# Designing a minibinder against Phosphatase NudJ

Our target was Phosphatase NudJ: MAAWTPHVTVATVVEKDGRYLFVEEHSEGFVHTVFNQPAGHVECGESLTEAAIRETLEETGHHVEIDALLGIYTYTPPMFPDRTYYRFCFLAHVTQVEIDPQLDTGIIAAVWMTPDELKESARARSPLVLKAVEDAMKGHHYPLSLIYEHPFSPSLTSHLDA

We started from this minibinder: MTLEELVERLIRALKSGNNKGVEAAARAIKRKAFELKGKENSALVQELFNLVSNYPYYPDSALIRFLEDIKREMKKQ

Modelled complex:
């Protein structure tokens, strides 16, 4: 039996002029396309904010700077109860948009939507998508200093080198 | 009762403003969808489960529109 492991993910909530940046994508288990924040798993060697910037660029072609932590969200899909996602969601703003981006597999488009447009679509990928937008609209934010990431690099000495 | 019949009940409850009917139909759909997990039309069943799990977030008109789309997809089998 394989041991249970958490899915540590990051996402960005990027707002401009009352619209939020989403990814329209094909997703396994859905006949229709869905909308999600730019999001994905943290990879080995990445900080949480590095992962968030990378996923946003890969999925939308948008370069962003991270402004704050929006919140930490957990979700266990009821139909897949052996999977729990622990999502660090960040507020971010666009600094540059790639002219001709190469998007990740399964990504249809980067889409700017109002919260009402998202709700009218009825195609949010999960309840976390809707909750994150709601929290952002309420002005929820926390300083990035809430998250302490001890420096780690293959070129640095280990924490245990005495 | 079939999943399509339950979807029809949900649509009728939404159109009539029958909140108790909406809650009952949504619950029945979730139970039936879970029974059908991993069988025929698994993607459509999962999609329907997701929709009815999130229904408090969506306006009734959007729910009705997407449920009608799902119902049309059910008939293509």
């Amino acid at each position: 039996m394989a041991a249970w492991t958490p899915h540590v993910t990051v996402a960005t909530v990027v707002e401009k002029d009352g619209r939020y940046l989403f990814v329209e994508e094909h997703s396994e288990g859905f006949v229709h396309t869905v909308f999600n924040q730019p999001a994905g798993h943290v990879e080995c060697g990445e900080s949480l904010t590095e992962a968030a910037i990378r996923e946003t660029l890969e999925e939308t072609g948008h370069h962003v700077e991270i402004d704050a932590l929006l919140g930490i969200y957990t979700y266990t899909p009821p139909m897949f109860p052996d999977r729990t996602y622990y999502r660090f969601c960040f507020l971010a703003h666009v600094t540059q948009v790639e002219i001709d981006p190469q998007l990740d597999t399964g990504i249809i488009a980067a889409v700017w939507m109002t919260p009402d447009e998202l709700k009218e679509s009825a195609r949010a990928r999960s309840p976390l998508v809707l909750k994150a937008v709601e929290d952002a609209m309420k002005g929820h934010h926390y300083p990035l200093s809430l998250i302490y990431e001890h420096p780690f690099s293959p070129s640095l000495t280990s924490h245990l080198d005495a | 009762m079939t999943l399509e019949e339950l979807v029809e009940r949900l649509i009728r409850a939404l159109k009539s403003g029958n909140n108790k009917g909406v809650e009952a139909a949504a619950r029945a759909i979730k139970r039936k969808a879970f029974e059908l997990k991993g069988k025929e039309n698994s993607a459509l069943v999962q999609e329907l489960f997701n929709l009815v799990s999130n229904y408090p977030y969506y306006p009734d008109s959007a729910l009705i529109r997407f449920l009608e789309d799902i119902k049309r997809e059910m008939k293509k089998q």

Every structure and every change in binding described here was computed from a model, and none was measured.

## 1. Tyr57 to Glu

We began with Tyr57 to Glu, in the binder's third helix, and predicted affinity stayed about the same. The tyrosine had rested against the target's Leu130 and hydrogen-bonded to its Glu134. Glutamate kept only the leucine contact, which suggested that the hydrogen bond contributed little. The starting design remained the current lead.

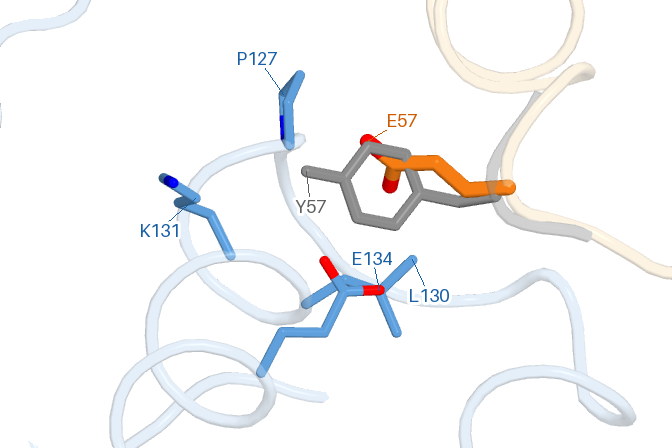
Tyr57 to Glu near the target's Leu130 and Glu134, with the old side chain gray, the new one orange and target residues blue. Here and below, any dashes link polar atoms that lie close in one sampled model; the text counts only contacts that most of the models share.

## 2. Arg65 to Tyr

With Arg65 to Tyr, in the fourth helix, the binder was predicted to bind more weakly. Arginine had held the target's Glu120 in two ways, through a salt bridge and a hydrogen bond to its backbone. Tyrosine, which has no positive charge, made no lasting contact with the target. That loss probably explained the decline, and we kept arginine.

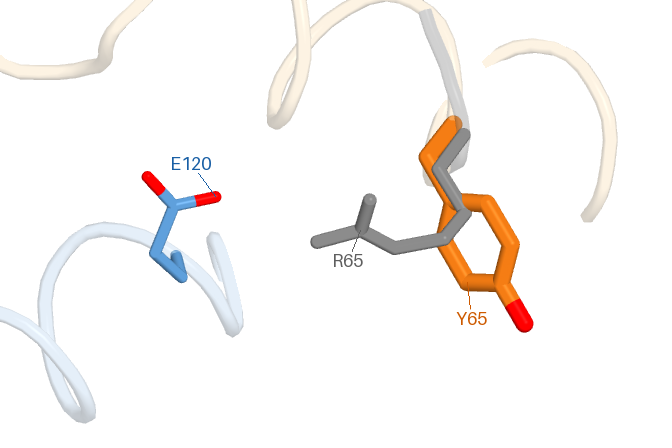
Arg65 to Tyr beside the target's Glu120.

## 3. Leu44 to Glu

Changing Leu44 to Glu, in the third helix, decreased predicted affinity. Both side chains lay against the target's Val31, so we had to look at the quality of that contact. Leucine offers valine a matching hydrocarbon surface, whereas glutamate brings a charge that prefers water. The mismatch was the likely cost, and leucine stayed.

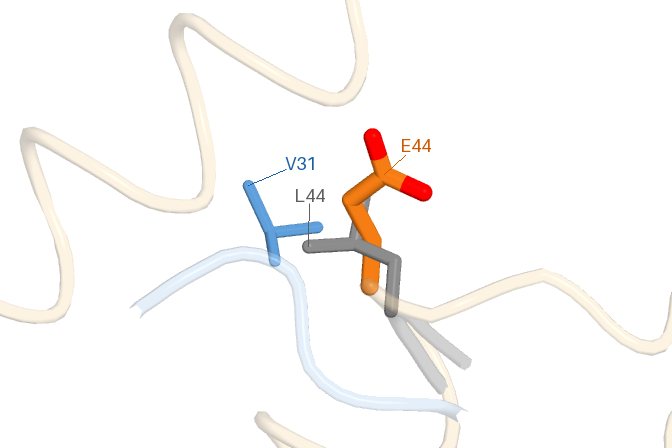
Leu44 to Glu next to the target's Val31.

## 4. Asn54 to Asp

Next came Asn54 to Asp, also in the third helix, and this variant was predicted to bind more weakly. Asparagine had sat against the target's Pro127, which aspartate only grazed. The effects spread: the binder's Asn50 and Tyr58 both lost hydrogen bonds to the backbone of target Ala124, and Asn50 also left target Phe30. The binder's Lys37 did gain a contact with target Phe80.

Aspartate resembles asparagine in shape, but it is negative and its side chain cannot donate a hydrogen bond, which may have unsettled this patch. We set it aside.

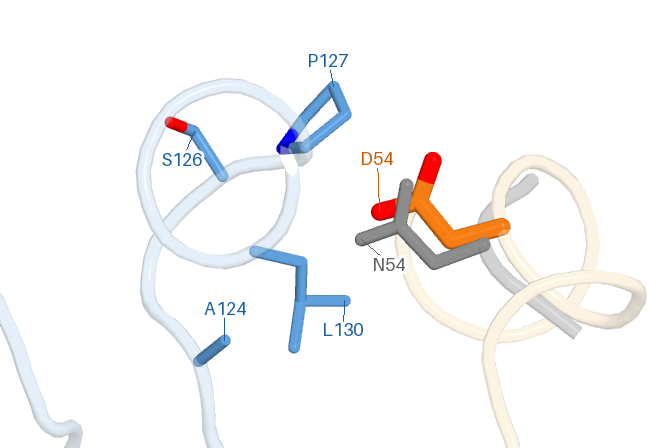
Asn54 to Asp among the target's Ala124, Ser126, Pro127 and Leu130.

## 5. Glu47 to Lys and Tyr57 to Ala

This variant combined Glu47 to Lys with Tyr57 to Ala, both in the third helix, and predicted affinity decreased sharply. Glu47 had nestled against the target's Phe30, Val31 and His32, hydrogen-bonding to the backbone of the last two and to the histidine side chain. Tyr57 had reached target Leu130 and Glu134.

The variant could not be placed reliably on the target, so we had no new contacts to read. Reversing the charge within so many hydrogen bonds was a plausible cause, but we could not separate it from removing the tyrosine ring. Neither substitution was kept.

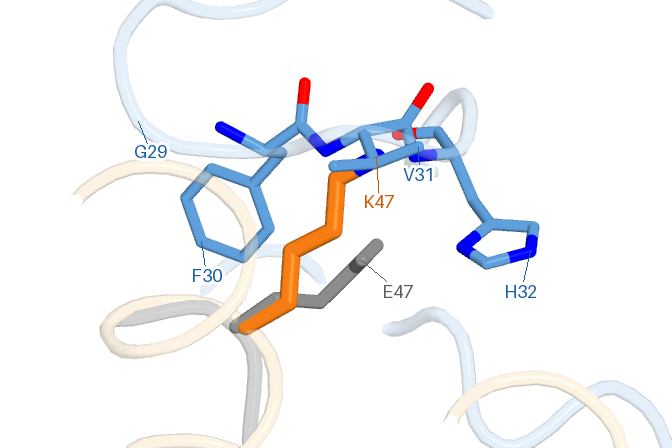
Glu47 to Lys by the target's Gly29 to His32, with the variant laid onto the earlier design's pose.

## 6. Phe66 to Gln and Asp69 to Ala

With Phe66 to Gln and Asp69 to Ala, both in the fourth helix, the binder was predicted to bind more tightly. Phenylalanine had touched the target's His32, Ala122 and Arg123, while glutamine touched only Arg123. Position 69 just brushed His32 both before and after. Meanwhile the binder's Glu47 gained a hydrogen bond between its own backbone and that of target Gly29, and stopped leaning on Val31.

Removing a bulky ring or a negative charge may have let the neighboring target loop settle differently, though this variant alone could not tell us which mattered. It became the current lead.

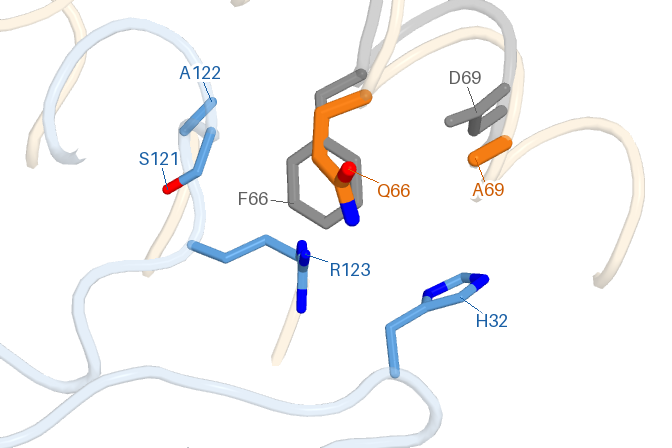
Phe66 to Gln and Asp69 to Ala near the target's His32, Ser121, Ala122 and Arg123.

## 7. Leu44 to Ile

Leu44 to Ile left predicted affinity essentially unchanged. Isoleucine met the target's Val31 just as leucine had. Taken with the glutamate variant, this suggested that hydrophobic character mattered more here than exact branching. The current lead kept leucine.

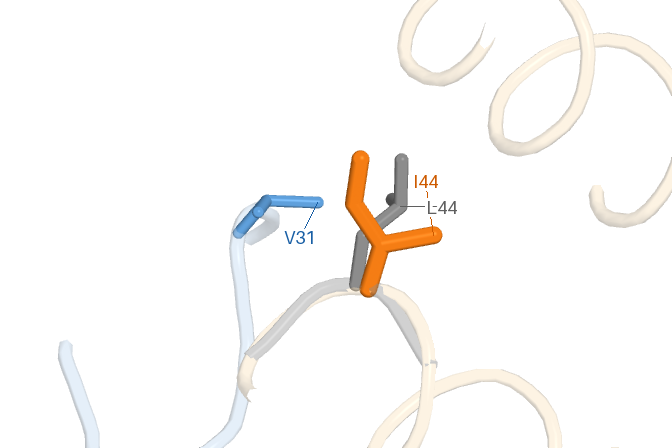
Leu44 to Ile beside the target's Val31.

## 8. Gln66 to Phe

Changing Gln66 to Phe, with Ala69 still in place, decreased predicted affinity. The ring regained the target's His32 and Ala122 in addition to Arg123, and the binder's Glu47 again leaned on target Val31.

This comparison isolated position 66, and the model preferred glutamine even though it touched less of the target. Perhaps a flexible polar side chain suited the histidine and arginine surroundings better than a rigid ring. Glutamine stayed.

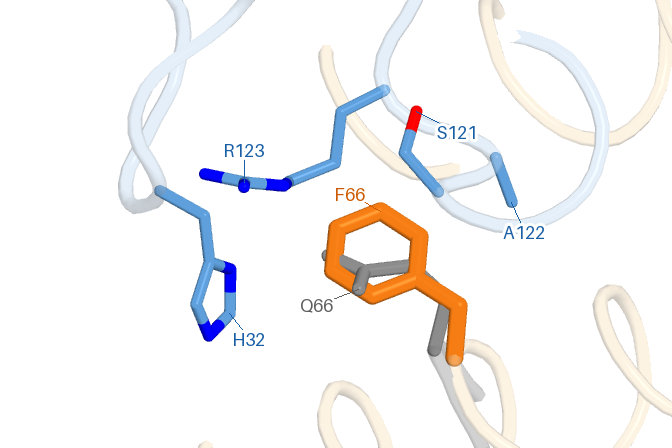
Gln66 to Phe facing the target's His32, Ala122 and Arg123.

## 9. Gln46 to Asn

Shortening Gln46 to Asn, in the third helix, gave a variant predicted to bind more tightly. Glutamine had stretched across the target's Gly29, Met79 and Phe80. Asparagine concentrated on Gly29 and formed a hydrogen bond to its backbone. Elsewhere, the binder's Leu51 picked up target Ala122, while its Phe34 lost a contact with target Met79 and its Lys37 lost a hydrogen bond to that residue's backbone.

Glycine leaves its backbone accessible, and the shorter amide seemed to have the right reach for it. We carried this variant forward as the current lead.

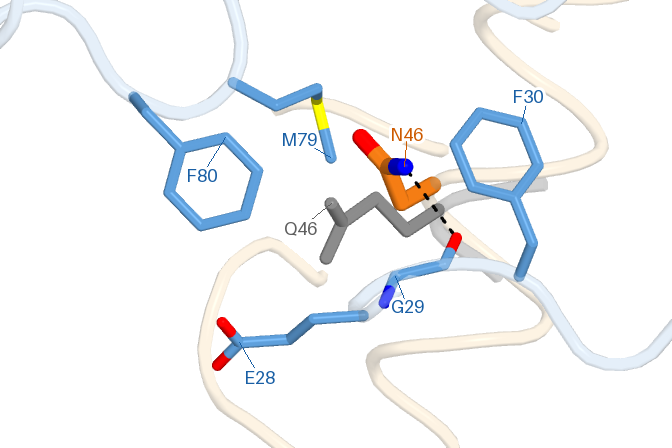
Gln46 to Asn near the target's Gly29, Phe30, Met79 and Phe80.

## 10. Asn54 to Gln

When we lengthened Asn54 to Gln, predicted affinity increased. In the current lead, the asparagine had been resting against the target's Leu130. Glutamine instead lay against Pro127 and hydrogen-bonded to the backbone of Ala124.

Compare this with aspartate at the same position. Glutamine preserved the neutral amide that aspartate lacked, and its extra carbon probably brought that amide within reach of the target backbone. This variant became the current lead.

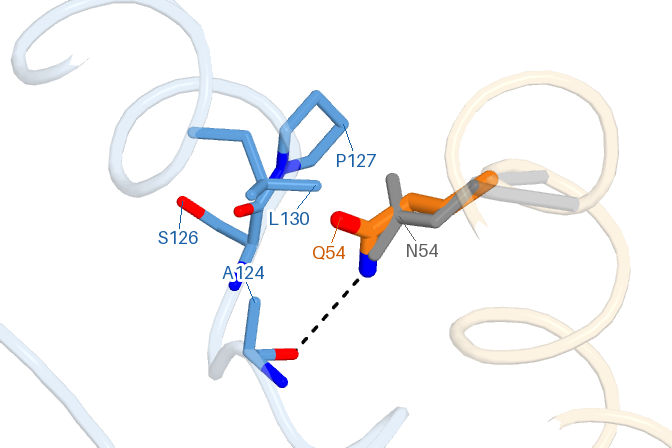
Asn54 to Gln near the target's Ala124, Pro127 and Leu130.

## 11. Arg9 to Ala and Phe34 to Met

Pairing Arg9 to Ala in the first helix with Phe34 to Met in the second made no clear difference to predicted affinity. Position 9 stayed out of the interface in both forms. Methionine settled against the target's Pro78 and Met79, which phenylalanine had only skimmed. The closer contact brought no evident benefit in this pair, and we kept neither substitution.

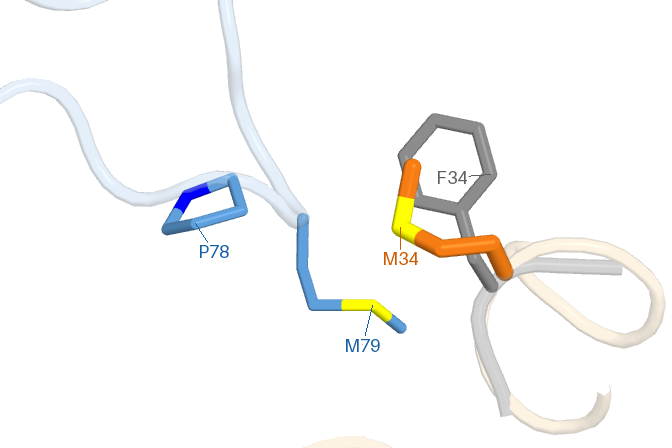
Phe34 to Met beside the target's Pro78 and Met79.

## 12. Phe49 to Trp and Asp60 to His

The variant with Phe49 to Trp in the third helix and Asp60 to His in the fourth was predicted to bind about as tightly as the current lead. Phenylalanine had covered the target's Pro78 and Met79, whereas the larger tryptophan met only Pro78. Neither residue at position 60 engaged the target consistently. This hydrophobic patch appeared to tolerate either ring, and the current lead stood.

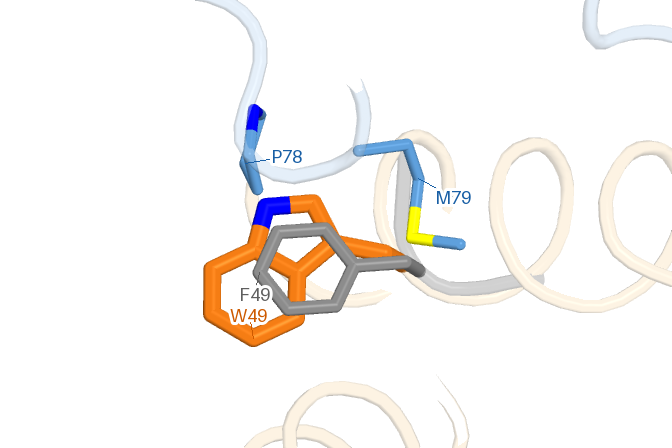
Phe49 to Trp next to the target's Pro78 and Met79.

## 13. Glu4 to Leu and Tyr57 to Glu

Predicted affinity held roughly steady with Glu4 to Leu, in the first helix, plus Tyr57 to Glu. Position 4 had no regular partner on the target either way. Tyr57 by now touched only the target's Leu130, and glutamate preserved that contact while placing its negative charge near target Glu134.

The binder's Asn50 gained a hydrogen bond to the backbone of target Arg125, and its Glu47 lost the one to target Gly29. These changes may have balanced out. Neither substitution was adopted.

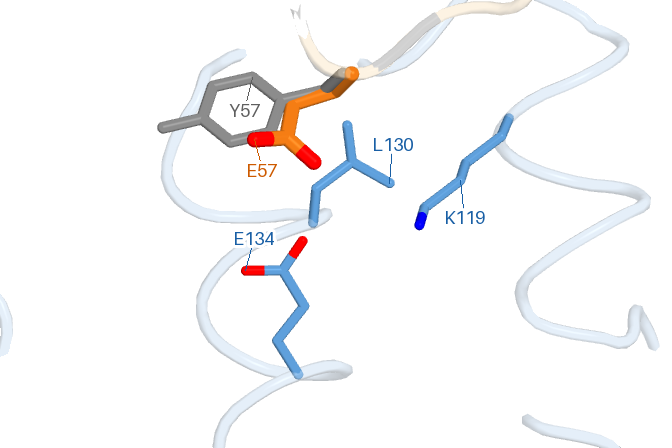
Tyr57 to Glu near the target's Lys119, Leu130 and Glu134.

## 14. Tyr57 to Glu

On its own in the current lead, Tyr57 to Glu again left predicted affinity about level. Both residues touched the target's Leu130, so the carbon stem of glutamate apparently served as well as the ring. We retained tyrosine.

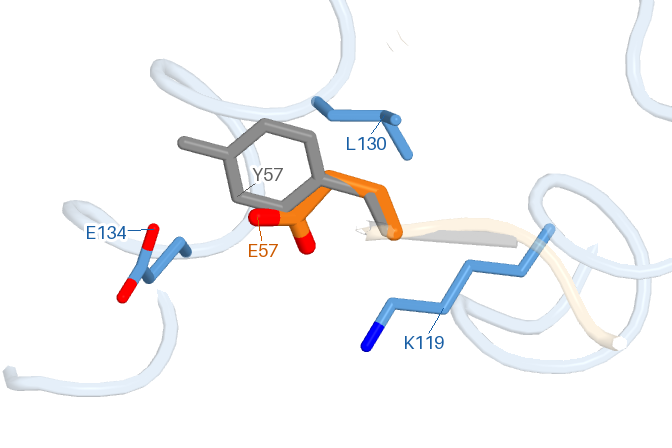
Tyr57 to Glu alongside the target's Lys119, Leu130 and Glu134.

## 15. Glu47 to Asn

With Glu47 to Asn, the binder was predicted to bind far more weakly. Asparagine preserved most of the contacts with the target's Gly29 to His32 loop, but lost the hydrogen bond to the backbone of His32. The binder's Gln66 also left target Arg123 and bonded to the backbone of Ser121, while its Gln54 gained a contact with target Ser126.

These modest shifts did not fully explain so large a drop. Glutamate's length and negative charge probably both mattered, since a carboxylate can accept hydrogen bonds from successive backbone NH groups. That reading also fitted the earlier variant containing lysine. Glu47 stayed.

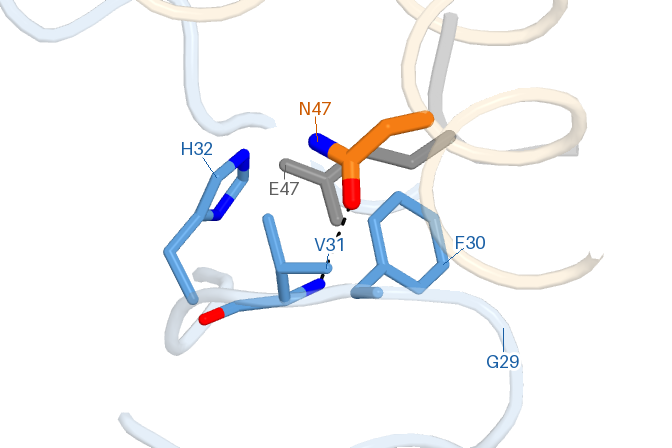
Glu47 to Asn at the target's Gly29, Phe30, Val31 and His32.

## 16. Ala62 to Tyr

Changing Ala62 to Tyr, in the fourth helix, decreased predicted affinity steeply. Alanine's methyl group had sat against the target's Glu120, the partner of binder Arg65. With tyrosine, the model found no dependable arrangement for the complex. The ring was most likely too large for the space, and we kept alanine.

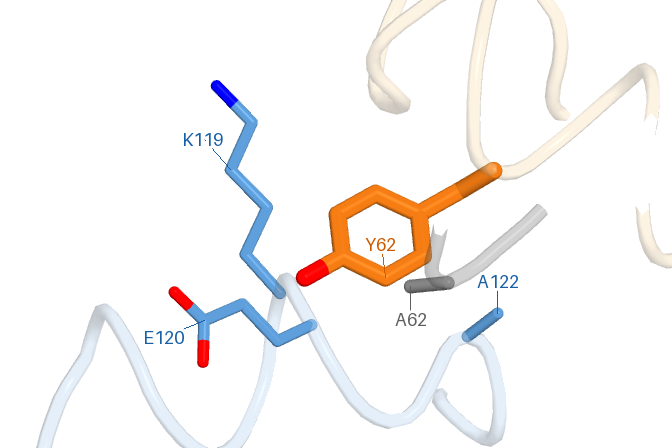
Ala62 to Tyr near the target's Lys119, Glu120 and Ala122.

## What the predictions favored

The best design was the lead established by variant 10: MTLEELVERLIRALKSGNNKGVEAAARAIKRKAFELKGKENSALVNELFNLVSQYPYYPDSALIRQLEAIKREMKKQ

It carried Gln46 to Asn, Asn54 to Gln, Phe66 to Gln and Asp69 to Ala. Its modelled interface was confident, and it was predicted to bind far more tightly than the starting design.

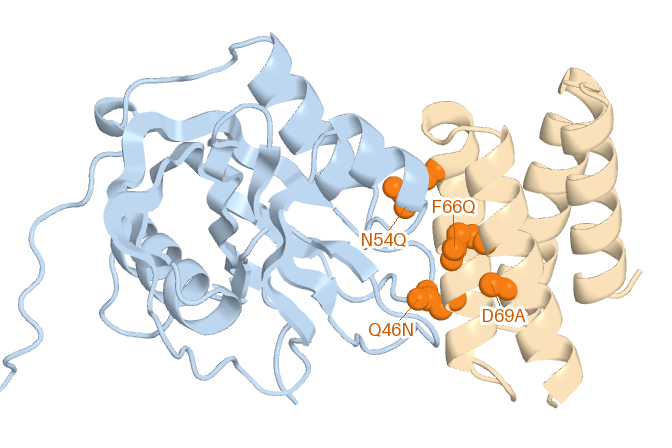
The whole final complex, with the target pale blue, the binder pale orange and the side chains that differ from the start as orange spheres.

So what did NudJ want from a binder? Above all, the predictions favored polar side chains of the right length to reach its loop backbones. At the target's Gly29 to His32 loop, that meant glutamate at binder position 47 and asparagine at 46, with leucine or isoleucine at 44 covering Val31. At target Ala124, it meant glutamine at 54, joining the hydrogen bonds from binder Asn50 and Tyr58, two residues we never varied.

Along the fourth helix, the model favored a small residue at 62 and arginine at 65, both facing target Glu120, and glutamine at 66 beside target Arg123. Ala69 came along without being tested alone. Position 57 accepted tyrosine or glutamate, and the variants that changed positions 34 and 49, near target Pro78 and Met79, made little difference.

The predictions argued against shortening and neutralizing Glu47, placing a negative charge at 44 or 54, and putting aromatic rings at 62, 65 or 66. Touching more of the target did not in itself raise predicted affinity, and both single substitutions that raised it added a hydrogen bond to the target's backbone.